Student: The surface this antibody covers on its target, the bacterial small ribosomal subunit protein bS16, looks strongly basic: arginine-bearing strands, flanked by loops and by helices that add small polar residues and an acidic one. Here are the sequences.

Target, bS16: MAVRIRFARHGRKKSPFYRLVVADSRSPRDGKFIELIGTYNPMTDPAELKVNEERALYWLKQGATPSDTARAVLKKTGVWEKFEAEKA
Starting antibody, heavy and light chains: VH: QVQLVQSGAEMKKPGSSVKVSCKASGGSVNEFKTDWVRQAPGQGLEWMGGIFLIFDLLKYAEKFQGRLTITADRATNTAYMELSSLRFEDTAIYYCARSDPDDYSEDVFEYWGQGTLVTVSS VL: DIVMTQSPLSLPVTPGEPASISCRSNQSLLDRSGENLLNWYLQRPGQSPQVLIYFVSYRLPGVPDRFSGSGSGTDFTLKISRVEAEDVGVYYCMQSSEYPYTFGPGTKVDIK

Predicted complex (target, then binder):
Amino acid sequence: MAVRIRFARHGRKKSPFYRLVVADSRSPRDGKFIELIGTYNPMTDPAELKVNEERALYWLKQGATPSDTARAVLKKTGVWEKFEAEKA
Amino acid sequence: QVQLVQSGAEMKKPGSSVKVSCKASGGSVNEFKTDWVRQAPGQGLEWMGGIFLIFDLLKYAEKFQGRLTITADRATNTAYMELSSLRFEDTAIYYCARSDPDDYSEDVFEYWGQGTLVTVSS
Amino acid sequence: DIVMTQSPLSLPVTPGEPASISCRSNQSLLDRSGENLLNWYLQRPGQSPQVLIYFVSYRLPGVPDRFSGSGSGTDFTLKISRVEAEDVGVYYCMQSSEYPYTFGPGTKVDIK
């Protein structure tokens, strides 16, 4: 099973509120996901970003592949650097 | 339904710059990754770069670094590319493409503009 | 940069017969989860490209099931089980495993 870390829109049509989720790579559209590991609200000033570091690290160690945007966010929070250090 | 409409064809001289626009009729430029791909006459496709504003994602292919600028304007729901120091080999059709990570992936170019022919000649 | 190659570059076909297009990369496209980041596009004459298949084998909605993709690592194949006149155009593979994204040179499918 290919597992990815990606953003999913909440309220799809007009809300720029996002969930950072772990999902099967084969389930792109239906909103189904394995675990919610963060949220991102770009409409606040400053933008509000919350990431559950422990769960993000767990899934990264299990081989989950972050999307480009998820990776950028994980870098901003320091989670990606921590994952790389523990891997090395 | 996302429809991407690009600005019209351009005739340019070597050394000048061109700015190509890509306006979406559906969805916000904030909700999509926008990539630029060009195609020289009789040639294949070449990825140039991409932008996803709300995630601060901005990438350029190294060969265009320094003369390609990709931007997006939330107010007009329009993405832009500007290529400076034009040369004859920059003659190409320039496409914008959009990916919705919520549909498939950020690297699946689901929607394409109609293309903008840029001709560089003396 | 990841170099993508395609074979053949030109593929004349008879309608109703199968067609097969090979795509190769000079390094593995497998991500850490075992997914291969390889997409297939079709550009019909005078048109913009359109995505047919993502991540090797997943067809987009509306893509006929006569199109199928397979492969892993560095070797990938797009098959058309029964070619139709509307399948004429240039087929490109594209890798997205790392920046810059790169396309193969294209395979022109045309009717004999």

Student: How does the starting antibody hold that surface?

Tutor: In the model, mostly by charge at the edges and packing in the middle. On the heavy chain, H:D100 pairs with target R9, H:D103 with R29 and H:D56 with K76, while H:F52, H:I54 and H:F55 pack around Y18, Y40, P42 and T69. On the light chain, L:D31 pairs with R4, L:R32 and L:S33 sit against the loop from G63 to T65, and L:Y99 and L:Y101 hydrogen-bond to D68. H: and L: mark the antibody chains, each numbered straight through from its first residue; unprefixed residues are the target's. Every structure here, and every gain, loss or tie, is a computed estimate, not a measurement.

Student: Start with CDR-H1. Where does the H:G27E/H:E31D variant land relative to the running best, which is the starting antibody?

Tutor: Above it, by a plain margin in the predictions, so it becomes the running best. H:G27 has no steady target contact; H:E27 forms a salt bridge with K13. H:E31 gives up its backbone hydrogen bond to R9, and the shorter H:D31 only grazes R9, P16 and Y18. A new acid facing a lysine probably helps, but the two mutations came together, so neither earns sole credit.

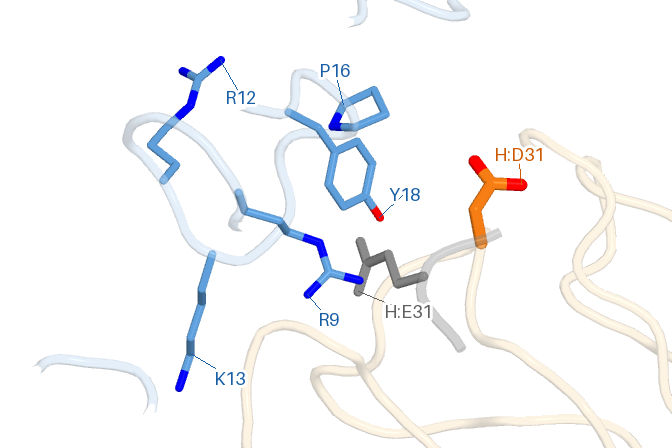
H:E31D in CDR-H1, old side chain gray and new one orange, with target residues R9, K13, P16 and Y18 in blue. Each close-up shows one of several predicted models, with close polar atoms joined by dashes; some don't hold up in repeat predictions, and the text doesn't count them.

Student: For the H:Y104F/L:S33D variant, which way does binding move? One mutation is in CDR-H3, the other in CDR-L1.

Tutor: Sharply downward, as predicted; the running best stays. Before the change, H:Y104 has no steady contact, while L:S33 packs against A2 and its backbone hydrogen-bonds to T65. The variant's modelled placement is too uncertain to read new contacts from, and the pair doesn't show which mutation does the harm.

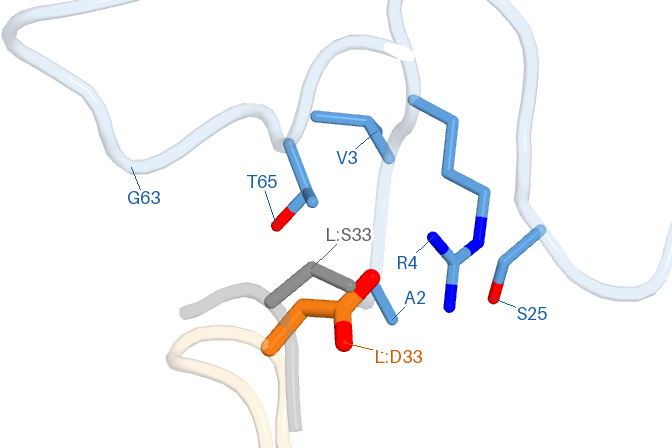
L:S33D in CDR-L1, with target residues A2, R4, G63 and T65.

Student: Would H:F32D/L:S33T disrupt binding to the target? Threonine is still a small hydroxyl residue.

Tutor: Yes, binding is predicted to be badly disrupted, and the running best is kept. H:F32, in CDR-H1, only brushes R9, whereas L:S33 has its contacts with A2 and T65. Again the variant's pose can't be trusted in detail. Threonine is bulkier than serine, which may matter in a close-packed spot, but H:F32D changed at the same time and could share the blame.

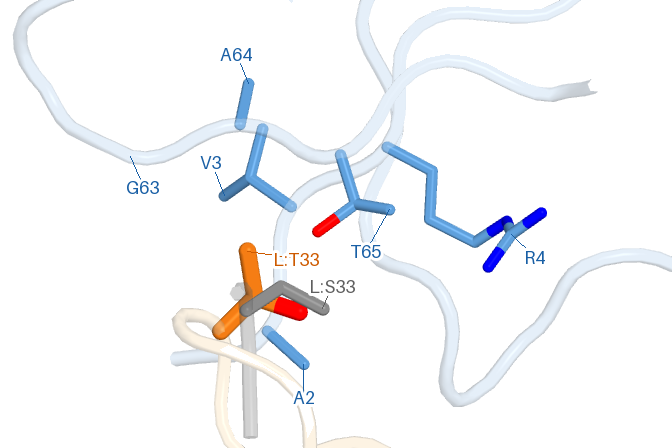
L:S33T in CDR-L1, with target residues A2, G63, A64 and T65.

Student: Classify the effect of H:D103S/L:E35I on binding: increased, decreased or unchanged?

Tutor: Essentially unchanged, by prediction, so the running best isn't replaced. H:D103, in CDR-H3, is by now only lightly touching R29, and H:S103 lightly touches P28 and R29. In CDR-L1, L:E35 hydrogen-bonds to S25; L:I35 swaps that for packing on A2 and S25. A greasy contact plausibly makes up for the lost polar one.

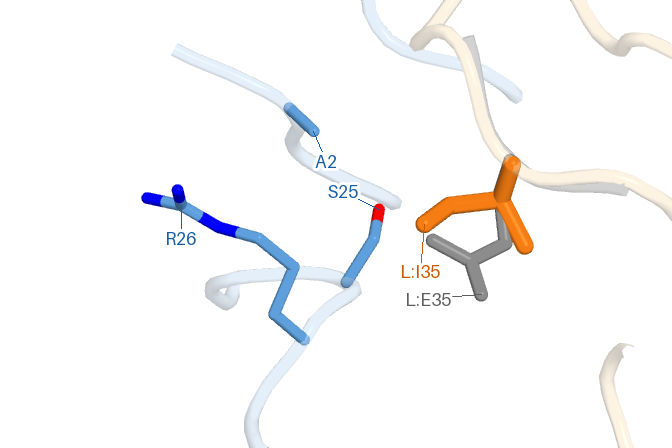
L:E35I in CDR-L1, with target residues A2, S25 and R26.

Student: I'm weighing H:D103S again, now with L:S33I. Does that pair make the binder stick better?

Tutor: No, it is predicted to bind far worse, and the running best stands. The new contacts can't be read with confidence. H:D103S was tolerated in the previous pair, which points toward L:S33I without proving it. Isoleucine is larger than serine and can't hydrogen-bond through its side chain.

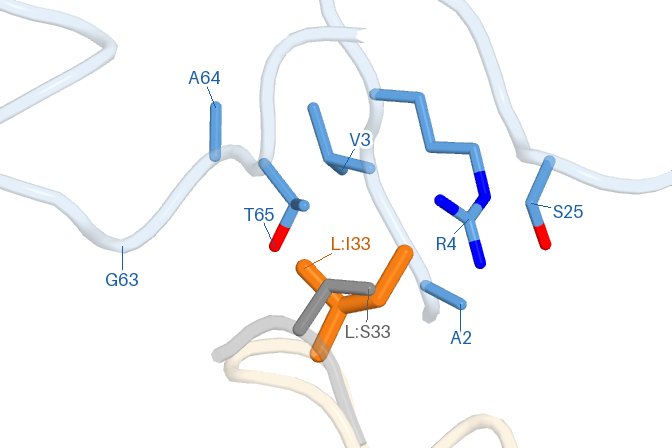
L:S33I in CDR-L1, with target residues A2, R4, G63 and T65.

Student: Does H:F52H/L:R32I leave binding unchanged? That touches CDR-H2 and CDR-L1.

Tutor: No, predicted binding goes down, and by a lot; the running best is unaltered. H:F52 packs on T69. L:R32 does more: its side chain hydrogen-bonds to the backbone of L60 and A64 and packs on G63. Isoleucine can't make those hydrogen bonds, a likely part of the cost, though H:F52H may contribute and the variant's own pose is unclear.

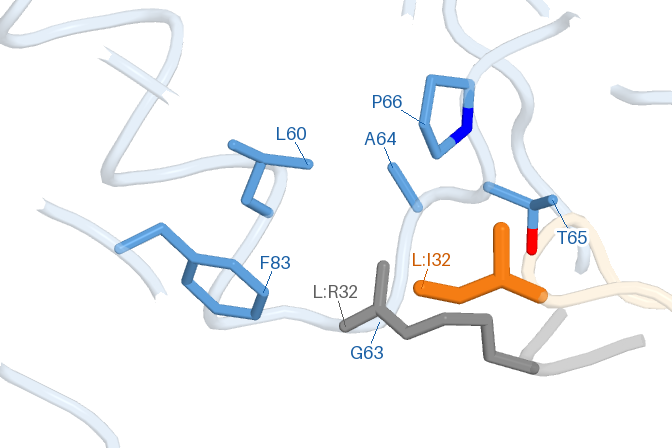
L:R32I in CDR-L1, the variant laid onto the earlier design's pose, with target residues L60, G63, A64, T65 and F83.

Student: Take L:S33D by itself. Where does that variant land relative to the running best?

Tutor: Well below it in the predictions, so nothing is carried forward. With no partner mutation, the fall belongs to L:S33D, and it is enough to account for the earlier loss alongside H:Y104F. The pose is again unreliable, but aspartate, threonine and isoleucine are all larger than serine, so a shortage of room beside A2 and T65 is a reasonable inference. Nearby basic residues don't rescue the acid.

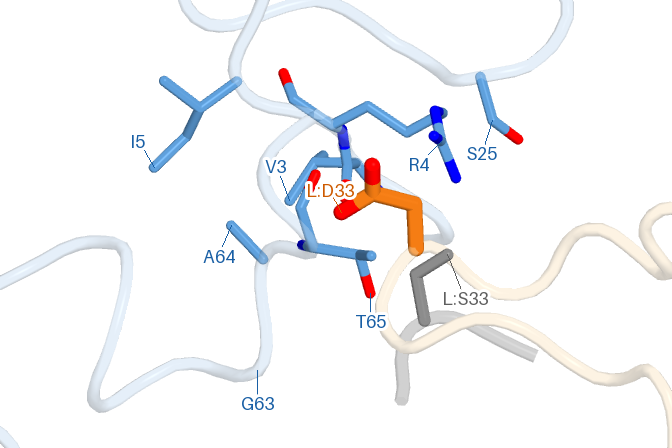
L:S33D alone in CDR-L1, the variant laid onto the earlier design's pose, with target residues R4, G63, A64 and T65.

Student: For L:Y58M, in CDR-L2, what direction does binding take?

Tutor: Strongly upward, as predicted, and this becomes the running best, on top of H:G27E/H:E31D. The direct contact hardly changes: tyrosine packs on R26, and so does methionine. The differences are around it: L:E35 now forms a salt bridge with R26, and L:F55 packs on S25. Perhaps the unbranched, flexible methionine shares R26 more easily with its neighbours, but the contacts alone don't fully explain so large a gain.

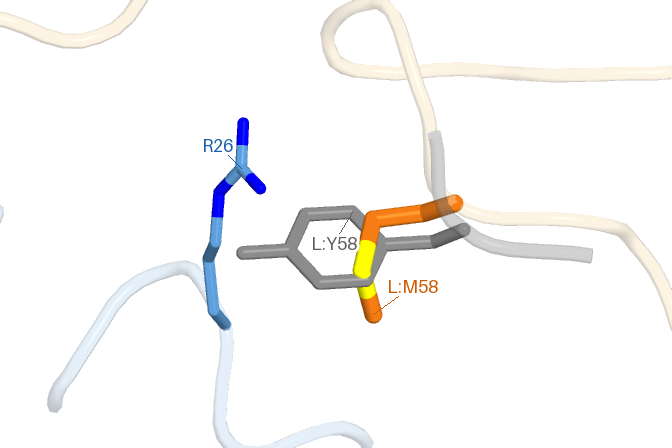
L:Y58M in CDR-L2, with target residue R26.

Student: Would L:S33D/L:N36S disrupt binding in this improved background?

Tutor: Yes, severely, according to the prediction; the running best remains. This time the contacts are readable, and they look attractive: L:D33 forms a salt bridge with R4, hydrogen-bonds to S25 and still touches A2 and T65. Against that, the backbone pairing with G63 goes, as do hydrogen bonds from L:D31 to T65 and L:E35 to S25. L:N36 has no steady contact before or after. The listed contacts don't account for the size of the drop; a new salt bridge is no guarantee of a better design.

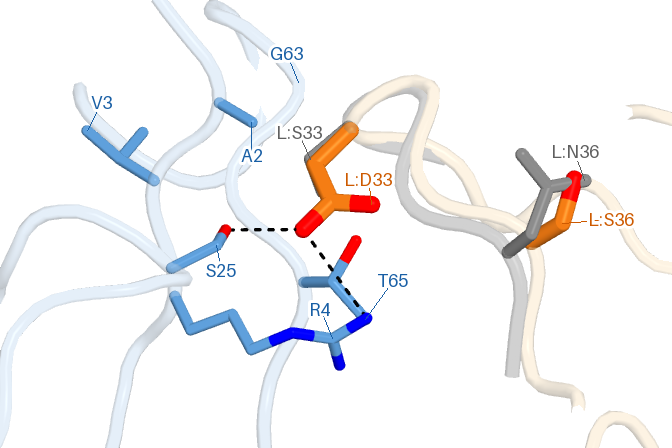
L:S33D and L:N36S in CDR-L1, with target residues A2, R4, S25, G63 and T65.

Student: And H:D107I/L:N36S: increased, decreased or unchanged?

Tutor: Unchanged, or nearly so, in the predictions, and the running best is retained. Neither position, one in CDR-H3 and one in CDR-L1, has a steady target contact before or after. Small shifts elsewhere, such as H:F55 reaching V73 while H:E106 loses its hydrogen bond to S67, seem to cancel out.

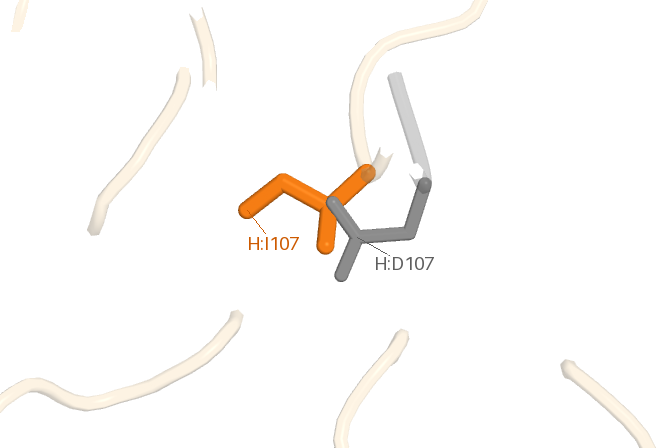
H:D107I in CDR-H3, with no target residue close enough to be drawn.

Student: Does H:E27W/L:R32N make the binder stick better?

Tutor: No, it is predicted to bind worse, a plain loss, so the running best holds. In this background H:E27 makes no steady contact, and neither does H:W27. L:R32 has hydrogen bonds to the backbone of L60 and A64 and packing on G63 and F83; the shorter L:N32 merely skims G63 and T65. That lost reach is the likelier cause, though the pair doesn't isolate it.

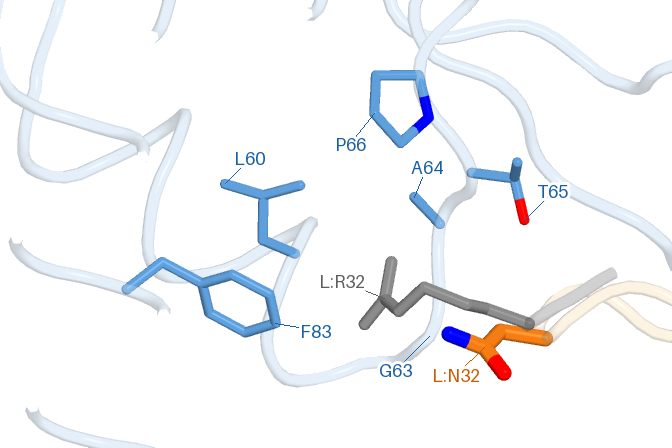
L:R32N in CDR-L1, with target residues L60, G63, A64, T65 and F83.

Student: Does H:Y104F/L:E35V leave binding unchanged?

Tutor: No, predicted binding drops steeply, and the running best stays put. L:E35 hydrogen-bonds to S25 and pairs with R26; uncharged L:V35 loses both and just touches A2 and S25. H:Y104 has a backbone hydrogen bond to R29, which H:F104 lacks. Losing the charge pair with R26 is a plausible cause, with the second mutation still a confounder.

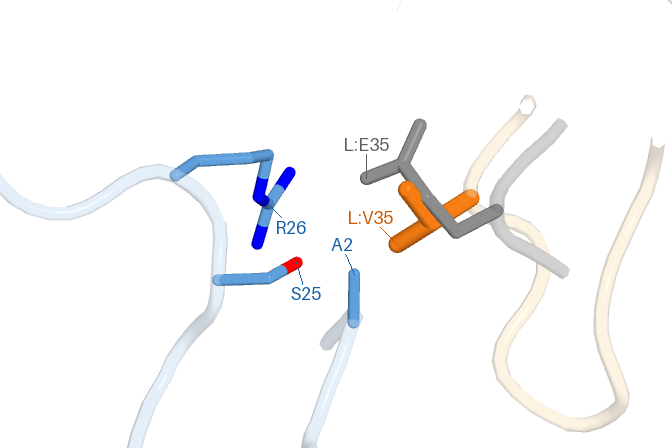
L:E35V in CDR-L1, with target residues A2, S25 and R26.

Student: Then H:Y104F alone: where does it land?

Tutor: On par, by prediction, so the running best isn't displaced. The backbone hydrogen bond to R29 gives way to a light touch, apparently at little cost. Since this is the same background, the steep drop in the previous variant points to L:E35V. L:E35I was tolerated earlier, but before L:E35 had its salt bridge with R26.

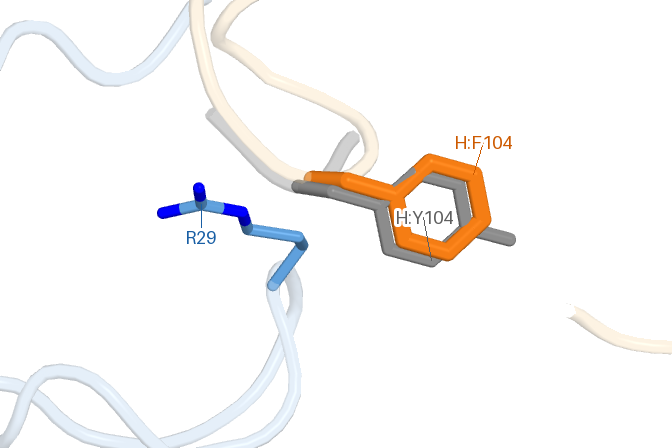
H:Y104F alone in CDR-H3, with target residue R29.

Student: For H:F52V/H:Y104F, which direction?

Tutor: No real change is predicted, and the running best carries on. H:V52 only lightly touches T69, where H:F52 packs, and H:D56 loses its salt bridge with K76. In return, H:F104 packs on R29 and H:F55 reaches V73. Such exchanges may balance, so a smaller greasy residue at H:52 looks acceptable here.

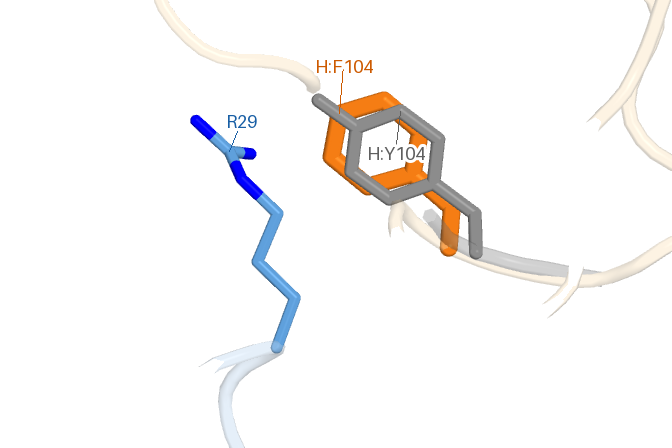
H:Y104F in CDR-H3, from the variant that also carries H:F52V, with target residue R29.

Student: Would H:D107I/L:L37Y disrupt binding?

Tutor: No, it is predicted to enhance it, plainly, and it becomes the running best. L:L37, in CDR-L1, barely meets R4; L:Y37 hydrogen-bonds to it. H:I107 now packs on R4 too, while L:D31 loses its salt bridge there. H:D107I brought no gain alongside L:N36S, which hints that tyrosine matters more, but the pair leaves the credit shared.

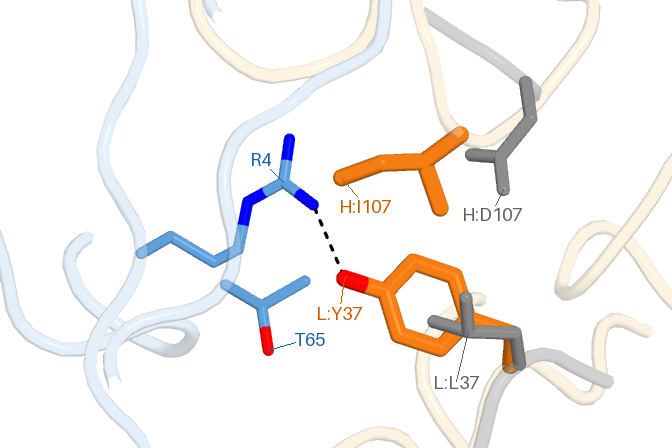
H:D107I in CDR-H3 and L:L37Y in CDR-L1, with target residues R4 and T65.

Student: Which design is the overall best?

Tutor: That last one, carrying H:G27E/H:E31D/H:D107I and L:L37Y/L:Y58M. It is predicted to bind far better than the starting antibody.

Final antibody, heavy and light chains: VH: QVQLVQSGAEMKKPGSSVKVSCKASGESVNDFKTDWVRQAPGQGLEWMGGIFLIFDLLKYAEKFQGRLTITADRATNTAYMELSSLRFEDTAIYYCARSDPDDYSEIVFEYWGQGTLVTVSS VL: DIVMTQSPLSLPVTPGEPASISCRSNQSLLDRSGENYLNWYLQRPGQSPQVLIYFVSMRLPGVPDRFSGSGSGTDFTLKISRVEAEDVGVYYCMQSSEYPYTFGPGTKVDIK

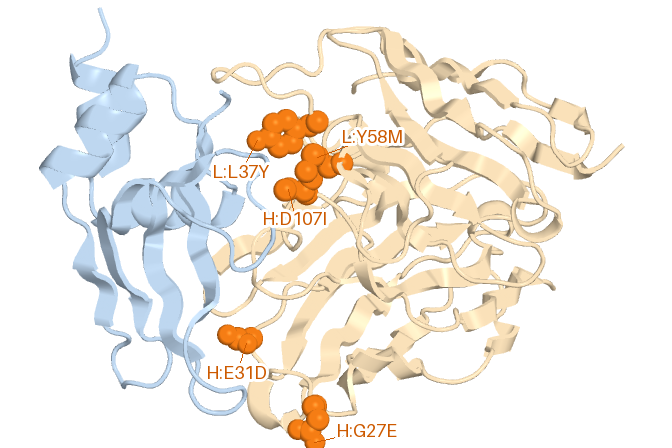
The whole final complex, target pale blue and antibody pale orange, with the side chains that differ from the start as orange spheres.

Student: What does this target want from a binder?

Tutor: The predictions favor a small serine at L:33, against A2 and T65: every larger replacement tried there fell far, and aspartate did so even alone. They favor arginine at L:32, whose long side chain reaches the backbone of L60 and A64, though both replacements came with a partner. They favor an acid at L:35 once it pairs with R26, methionine at L:58 beside that arginine, and, less certainly, tyrosine at L:37 with isoleucine at H:107 around R4. An acid at H:27 can meet K13, but that contact comes and goes between models.

In the middle, H:I54 and H:F55 supply greasy packing around Y18 and Y40; they were never varied, so their importance is inferred from contacts. H:52 accepts valine, while histidine was tried only in a losing pair. H:104 accepts phenylalanine. Avoid bulk at L:33, avoid trading away L:R32's reach, and don't assume that an extra acid near an arginine will pay.